# Fitting an antibody to an L7Ae-like protein

How can an antibody cover the greasy side chains of a helical surface while still satisfying the polar groups among them? Burying carbon is favorable, but burying an amide or a charge without a partner is costly. The surface here belongs to a ribosomal protein L7Ae-like RNA K-turn-binding protein from Bacillota.

Target sequence: MNNKIYSMIGIANKGGKVAIGYDVTCLNIEKNKSVLVLIAADASEKTKKNILYVCDKFNCKHIEYGEKELLGKFLGRKMVSVLSVNDENIASYLLNNL

Starting antibody Fv: VH: QVQLQESGPGLVEPSGTLSLTCAVSGGSITDSTRWTWVRQTPGTGLEWIGEIFPNGSTNYNPSLKSRVTISVDKSKNQFSLKLSSVIAADTAAYYCARLDFAEDFGYYWGQGTLVTVSS VL: DIQMTQSPSSLSASVGDRVSITCRASQNIGDLLNWYQQKPGKAPKLLINAGDTLQSGVPSRVSGSGSGTDFTLTISSLQSEDFATYYCQQLFSLPYTFGQGTKVEIK

Here is the predicted structure of the unmutated complex.
Amino acid sequence: MNNKIYSMIGIANKGGKVAIGYDVTCLNIEKNKSVLVLIAADASEKTKKNILYVCDKFNCKHIEYGEKELLGKFLGRKMVSVLSVNDENIASYLLNNL
Amino acid sequence: QVQLQESGPGLVEPSGTLSLTCAVSGGSITDSTRWTWVRQTPGTGLEWIGEIFPNGSTNYNPSLKSRVTISVDKSKNQFSLKLSSVIAADTAAYYCARLDFAEDFGYYWGQGTLVTVSS
Amino acid sequence: DIQMTQSPSSLSASVGDRVSITCRASQNIGDLLNWYQQKPGKAPKLLINAGDTLQSGVPSRVSGSGSGTDFTLTISSLQSEDFATYYCQQLFSLPYTFGQGTKVEIK
Repeated sequence: MNNKIYSMIGIANKGGKVAIGYDVTCLNIEKNKSVLVLIAADASEKTKKNILYVCDKFNCKHIEYGEKELLGKFLGRKMVSVLSVNDENIASYLLNNL
Repeated sequence: QVQLQESGPGLVEPSGTLSLTCAVSGGSITDSTRWTWVRQTPGTGLEWIGEIFPNGSTNYNPSLKSRVTISVDKSKNQFSLKLSSVIAADTAAYYCARLDFAEDFGYYWGQGTLVTVSS
Repeated sequence: DIQMTQSPSSLSASVGDRVSITCRASQNIGDLLNWYQQKPGKAPKLLINAGDTLQSGVPSRVSGSGSGTDFTLTISSLQSEDFATYYCQQLFSLPYTFGQGTKVEIK
């Protein structure tokens, strides 16, 4: 498991560059604030389908990465299935380290 | 290979406007990179001024935001810097740069041009 | 703004010496830190990105280490062409601030 990715997500969240959760991610996509949407690989198929529809509608970049429990651990939550990365440098970092 | 060349007046009067252009060759300004201005003085060192995205969106250093405008001219394959109400402290070497997202996530710099603010 | 503090501001060393330059960020920036070399009259040149990734064409005697807040650039055996000023830059948070520079002088 690549702890660099999880660690950067945690650091970026503390820096105010990440929005956590399905509803706020959809709002950030719709408001053109989202640079990259991260979807946990073990998120439910319903969650994946719904968030991908929103990403495609608004031409928002997205990836599937990690496990919802590990994402939760680095974000101070029990589990995280979806999050929005709102910073270009952070998004590029995540994409370059996959 | 993409090359960057700054141009513009080397001398600007106080309270005037500093205006520089960066010519991009060997590539397109519409590529998905960020186009950036940085300046350097012996007193303040390197200072990031701002950036412009191919779609025209900008980010500026808050310390300069009220005085700075960065713009793109796609037809000339150039981007520019305007800094208004200049003072002696704005005397610096000005560099344009590009940020390469896809490779090494670093700045690739132009040659630089000295601008002196003097009456 | 994230403050980047370099140490030392200058140093003098002989060819063959090992030198180290440090850069401290005022907050955790992960490994989003670049190192640049600048020779007199020239633009800065990227040496290292992401804290430790050496750029193509940079000699292997140059290395970077660290993450979080503390970063080090090391030249393991100083050569005459390493006379320059070195800068760190954080790319974590706007504005993307630089360290004040470290001038390396060869005796």

Every binding verdict, like every structure, comes from a prediction rather than a measurement. Numbering runs sequentially along each chain, not by an antibody scheme. Binder residues are marked heavy or light, and each round modifies the best design so far.

## Round 1: heavy F105I, light F92I and S93P

Q: Heavy F105 rests on target N89 and S92. Light F92 nestles among target I11, A12, K17 and I90, and light S93 hydrogen-bonds to that lysine. Is the variant predicted to bind more tightly than the start?

A: No, far less tightly, with no reliable pose. Isoleucine may not replace a ring's broad surface, and proline lacks serine's hydroxyl. The start stays.

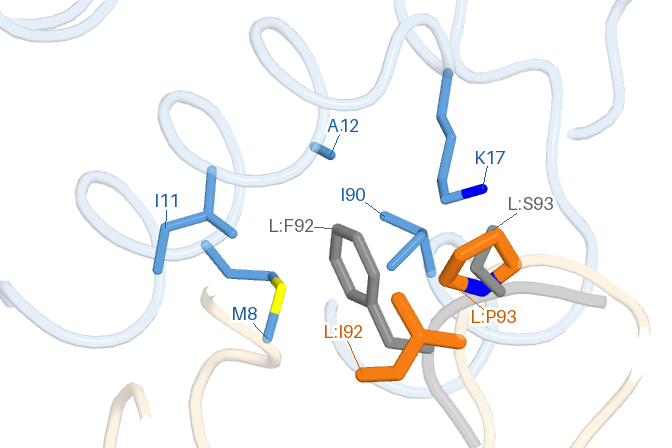
Light F92I and S93P overlaid on the earlier pose near target I11 and K17, with old side chains gray, new ones orange and target residues blue. Only one of the repeated predictions is pictured each time, with dashes for its possible hydrogen bonds; some don't hold up in repeat predictions, and the text doesn't count them.

## Round 2: heavy T33V, F101L and D104N

Q: In CDR-H3, heavy F101 packs against target S92, and its backbone hydrogen-bonds to target N96. The other two make no lasting contact. Can the variant out-bind the start in the prediction?

A: Yes, it can, and all three swaps carry forward. Heavy L101 keeps the backbone bond but loses the packing, while heavy F105 now reaches target Y93. The loop may settle better with less bulk and charge, though no single swap can take credit.

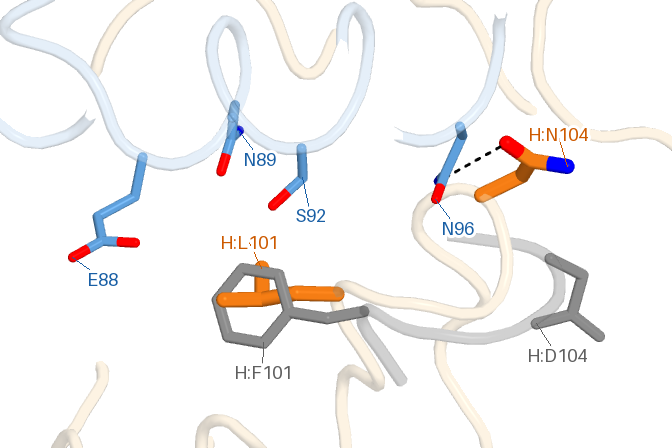
Heavy F101L and D104N beside target S92 and N96.

## Round 3: heavy F105Y, light Y96E

Q: Heavy F105 covers target N89, S92 and Y93, and light Y96 hydrogen-bonds to target N89. Would the variant be preferred over the best design so far?

A: No, the existing design is predicted to bind far better and stays. The variant finds no dependable placement. An added hydroxyl and carboxylate may be hard to satisfy around target N89.

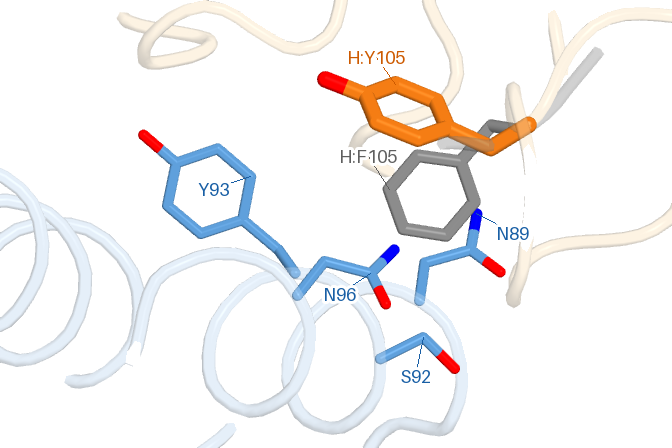
Heavy F105Y overlaid on the earlier pose near target N89, S92 and Y93.

## Round 4: light G30Y and L32I

Q: In CDR-L1, light G30 grazes target M8 and I11, while light L32 packs against target M8 and Y93. Would these swaps be expected to raise or lower binding?

A: Lower it sharply, most likely, so both are dropped. The pose becomes uncertain. Tyrosine may be too large for glycine's space, and isoleucine branches closer to the backbone than leucine.

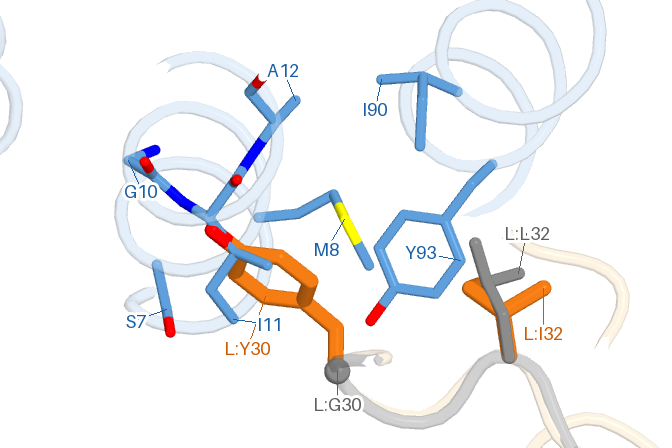
Light G30Y and L32I overlaid on the earlier pose near target M8, I11 and Y93.

## Round 5: heavy N104D and F105Y

Q: Heavy N104 has no regular contact, and heavy F105 spans target N89, S92 and Y93. Is the interaction likely to be reinforced?

A: No, it is likely undermined badly, and neither swap stays. Heavy Y105 touches only target Y93, although heavy L101 gains packing on target E88. Since the start already tolerates heavy D104, suspicion falls on the hydroxyl, which may push the ring off target N89.

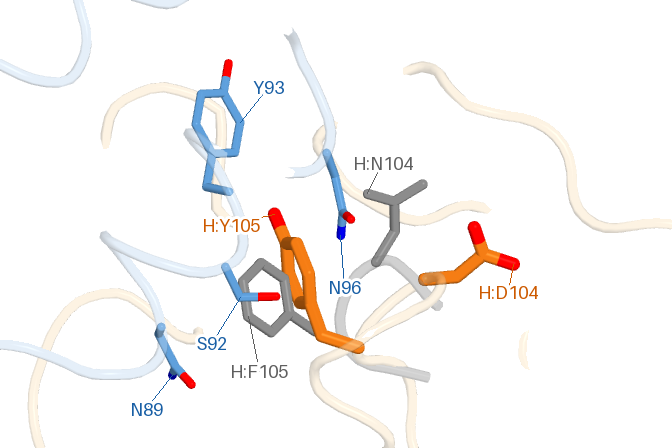
Heavy N104D and F105Y beside target N89, S92, Y93 and N96.

## Round 6: light F92W and S93W

Q: Light F92 sits among target I11, A12, K17 and I90, and both its backbone and light S93 hydrogen-bond to the lysine. Does the variant bind more tightly in the model?

A: No, much less tightly, and it is discarded. No trustworthy pose emerges, perhaps because adjacent tryptophans overcrowd CDR-L3.

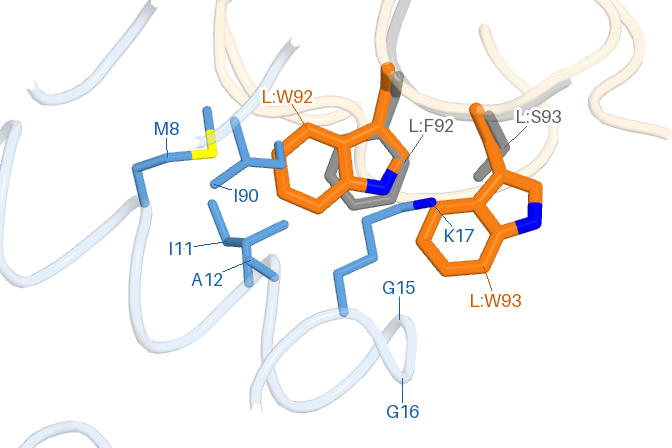
Light F92W and S93W overlaid on the earlier pose near target I11, K17 and I90.

## Round 7: heavy S32R and F105L

Q: Heavy S32 makes no steady contact, while heavy F105 lies across target N89, S92 and Y93. Can the variant out-bind the best design so far?

A: Yes, it is predicted to, and both swaps are kept. Heavy L105 releases target Y93 but holds N89 and S92, and light F92 gains target G15. Heavy R32 has no consistent partner. A smaller nonpolar side chain at heavy 105 may let the antibody seat more closely.

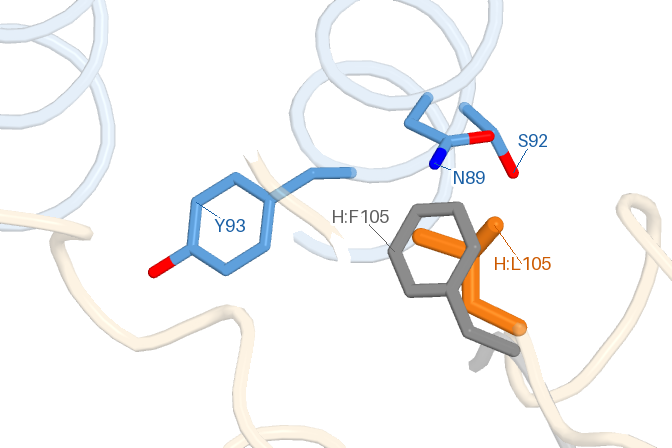
Heavy F105L beside target N89, S92 and Y93.

## Round 8: heavy R34L, F53D and P54E

Q: Heavy R34 hydrogen-bonds to target N89, while heavy F53 and P54 currently lack stable contacts. Would the variant be preferred for engaging the target?

A: No, the best design so far binds far better in the model and remains. The variant's placement is unresolved. Leucine cannot donate arginine's hydrogen bond, and two new acids may repel target E88.

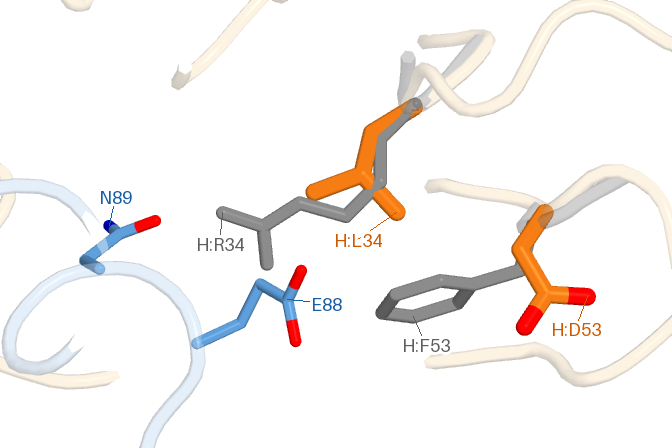
Heavy R34L and F53D overlaid on the earlier pose near target E88 and N89.

## Round 9: heavy E103H, light L91T

Q: Heavy E103 brushes target N96, and light L91 hydrogen-bonds through its backbone to target N89. Should these swaps raise or lower predicted binding?

A: Lower it greatly, most likely, so neither is kept. Both contacts survive, though light F92 loses target G15. That small change does not explain so large a drop.

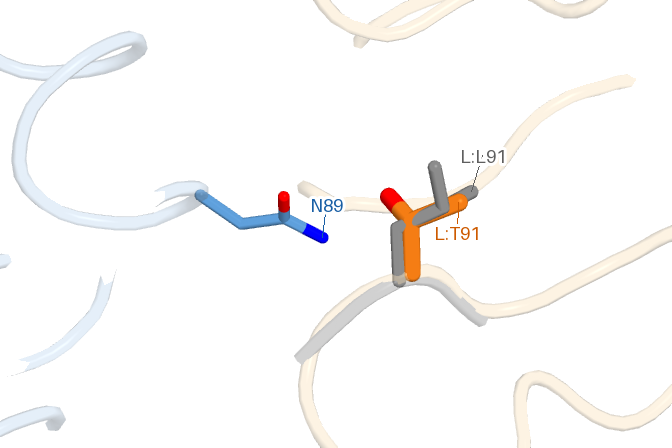
Light L91T beside target N89.

## Round 10: light N28K, L32S and F92H

Q: Light N28 packs against target I11, light L32 against target M8 and Y93, and light F92 against target I11, A12, G15, K17 and I90. Is the interaction likely to be reinforced?

A: No, it is likely weakened severely, and the swaps are set aside. The model offers no firm pose. Charged and polar replacements probably cover this greasy patch poorly.

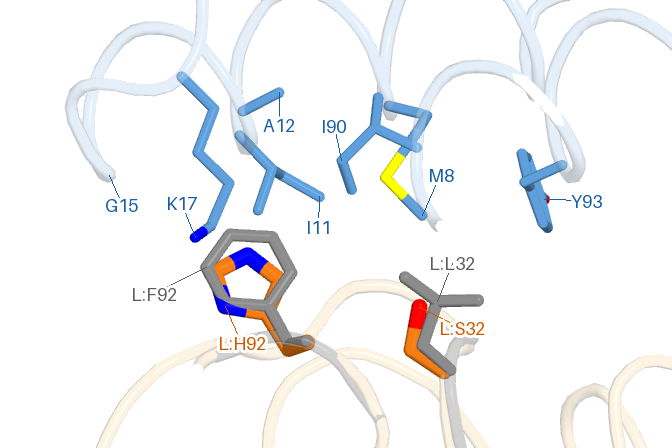
Light L32S and F92H overlaid on the earlier pose near target M8, I11 and Y93.

## Round 11: heavy L105G, light N28L and F92L

Q: Heavy L105 covers target N89 and S92, light N28 touches target I11, and light F92 occupies the patch from target I11 to I90. Is the variant predicted to bind more tightly?

A: No, far less tightly, without a convincing pose, and it is dropped. Glycine probably leaves a gap, and leucine may underfill the ring's place.

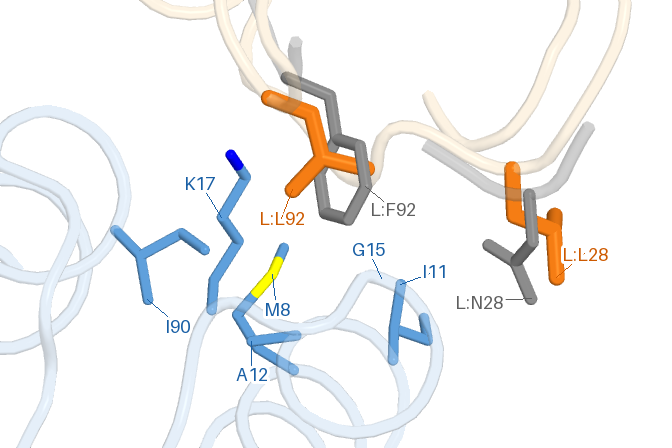
Light N28L and F92L near target I11, A12 and I90.

## Round 12: heavy R34K and G106S

Q: Heavy R34 hydrogen-bonds to target N89, and heavy G106 has no persistent contact. Can the variant out-bind the best design so far?

A: Yes, the prediction says it can, and both swaps carry forward. Heavy K34 preserves the bond. Heavy L101 gains packing on target S92 and heavy N104 on target N96, while light S93 loses its bond to target K17. Either swap may help CDR-H3 settle against the helix.

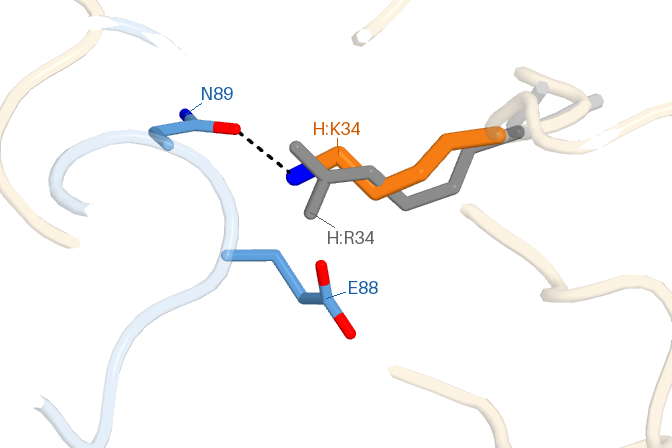
Heavy R34K beside target E88 and N89.

## Round 13: heavy L105T, light F92D

Q: Heavy L105 rests on target N89 and S92, and light F92 on the patch around target I11 and I90. Would the variant be preferred?

A: No, the best design so far is predicted to bind much better and stays. The variant has no settled pose. Aspartate would probably bury a charge against hydrocarbon, while threonine offers less packing surface than leucine.

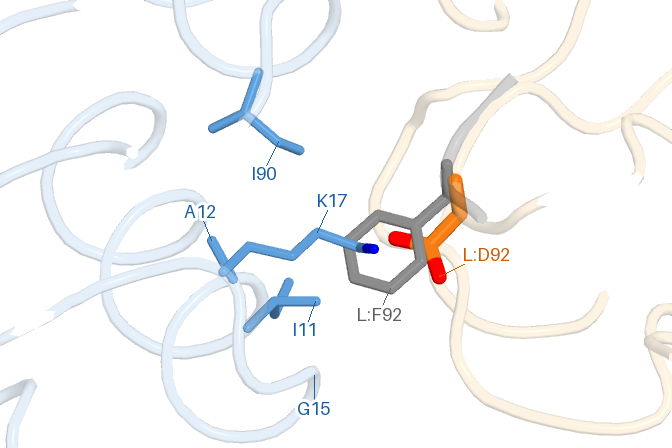
Light F92D overlaid on the earlier pose near target I11, K17 and I90.

## Round 14: heavy F53D and L105H

Q: Heavy F53 now leans on target E88, and heavy L105 on target N89 and S92. Would these swaps be expected to raise or lower binding?

A: Lower it, most likely, so neither stays. Heavy D53 loses contact. Heavy H105 packs against target N89, S92 and Y93 and hydrogen-bonds to the N89 backbone. Heavy K34 trades its bond to target N89 for a salt bridge with E88. The new polar contacts may not repay the lost bond and the cost of burying histidine.

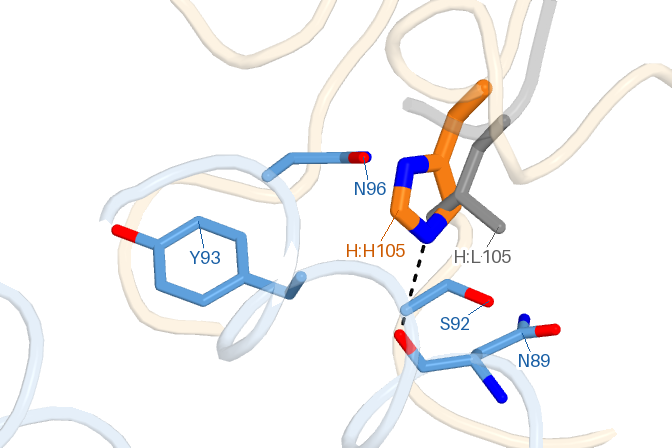
Heavy L105H beside target N89, S92 and Y93.

## Round 15: heavy F53P, light G30A and D52K

Q: Heavy F53 packs against target E88, light G30 skims target M8 and I11, and light D52 just reaches target K4. Is the interaction likely to be reinforced?

A: No, it is likely left about as is, so the swaps are not adopted. Light A30 packs against target M8 and I11, and light S93 regains target K17, but heavy P53 and light K52 lose touch. Small gains and losses may cancel.

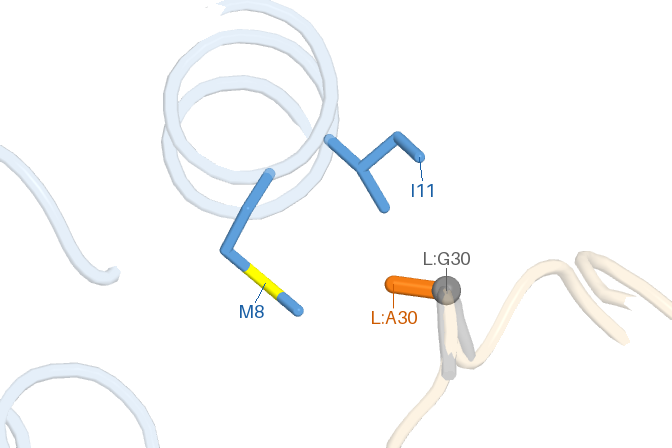
Light G30A beside target M8 and I11.

## Round 16: heavy L105K, light N28I

Q: Heavy L105 sits against target N89 and S92, and light N28 against target I11. Does the variant bind more tightly in the model?

A: No, much less tightly, with no credible placement, and it is discarded. Lysine may bury an unpaired charge, though the light swap could also contribute.

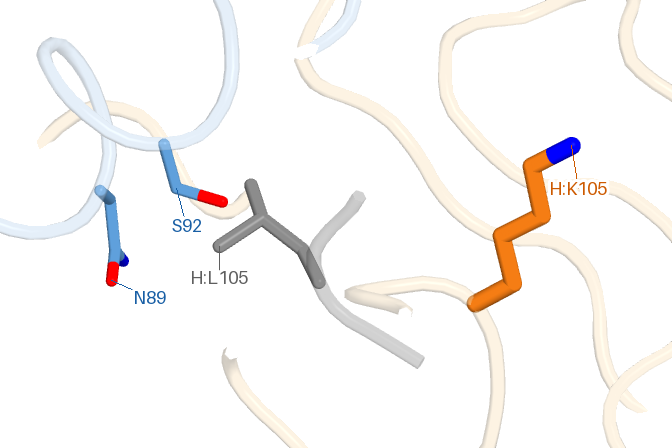
Heavy L105K overlaid on the earlier pose near target N89 and S92.

## Round 17: light D52G and Y96N

Q: Light D52 grazes target K4, and light Y96 hydrogen-bonds to target N89. Can the variant out-bind the best design so far?

A: No, it roughly ties in the prediction and is not adopted. Light G52 loses contact and light N96 only brushes target N89, while the heavy L101 backbone gains a bond to target N96. The tyrosine's hydrogen bond appears dispensable here.

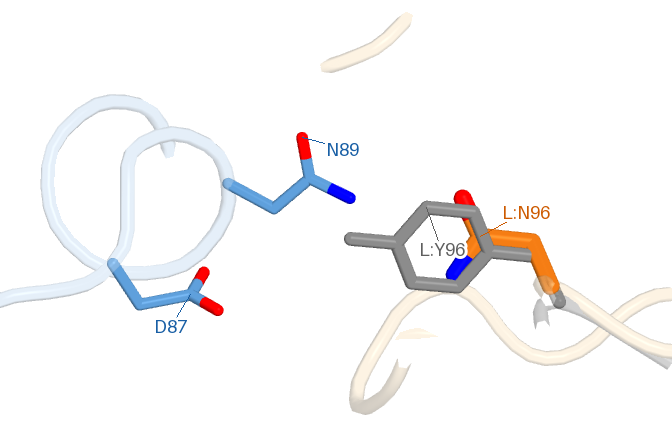
Light Y96N beside target D87 and N89.

## The resulting design

The overall best comes from round 12 and is predicted to bind far better than the start, with a confidently modelled interface. It carries heavy S32R, T33V, R34K, F101L, D104N, F105L and G106S, and an unchanged light chain.

Final sequence: VH: QVQLQESGPGLVEPSGTLSLTCAVSGGSITDRVKWTWVRQTPGTGLEWIGEIFPNGSTNYNPSLKSRVTISVDKSKNQFSLKLSSVIAADTAAYYCARLDLAENLSYYWGQGTLVTVSS VL: DIQMTQSPSSLSASVGDRVSITCRASQNIGDLLNWYQQKPGKAPKLLINAGDTLQSGVPSRVSGSGSGTDFTLTISSLQSEDFATYYCQQLFSLPYTFGQGTKVEIK

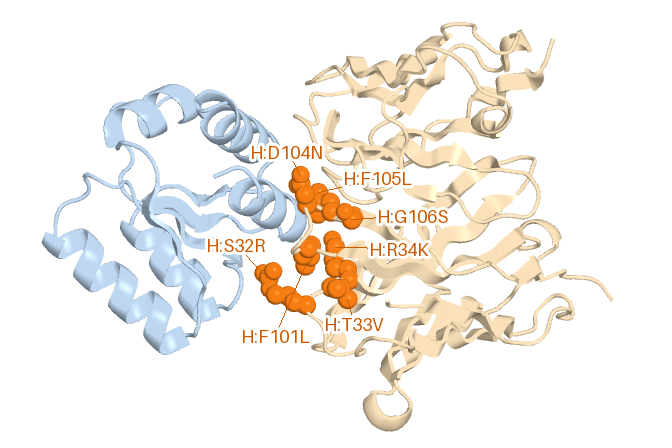
The whole final complex, with the target pale blue, the binder pale orange and side chains that differ from the start as orange spheres.

## What this target wants

Because swaps always come in groups, these preferences are inferences. On the greasy patch around target M8, I11, A12, I90 and Y93, the predictions favor phenylalanine at light 92 and leucine at light 32, with light N28 and D31 alongside. Every variant replacing light F92 fares far worse.

Around target N89, they favor hydrogen bonds from a donor such as lysine at heavy 34 and from the light 91 backbone. They also favor leucine at heavy 105 and 101, packing along target E88, N89 and S92. Phenylalanine works at heavy 105, but variants with isoleucine, glycine or polar side chains there all lose ground.

Heavy 53 and light 52 and 96 tolerate some change. The predictions argue against bulk at light 30, new acids near target E88 and N89, and charge buried where the antibody relies on nonpolar packing.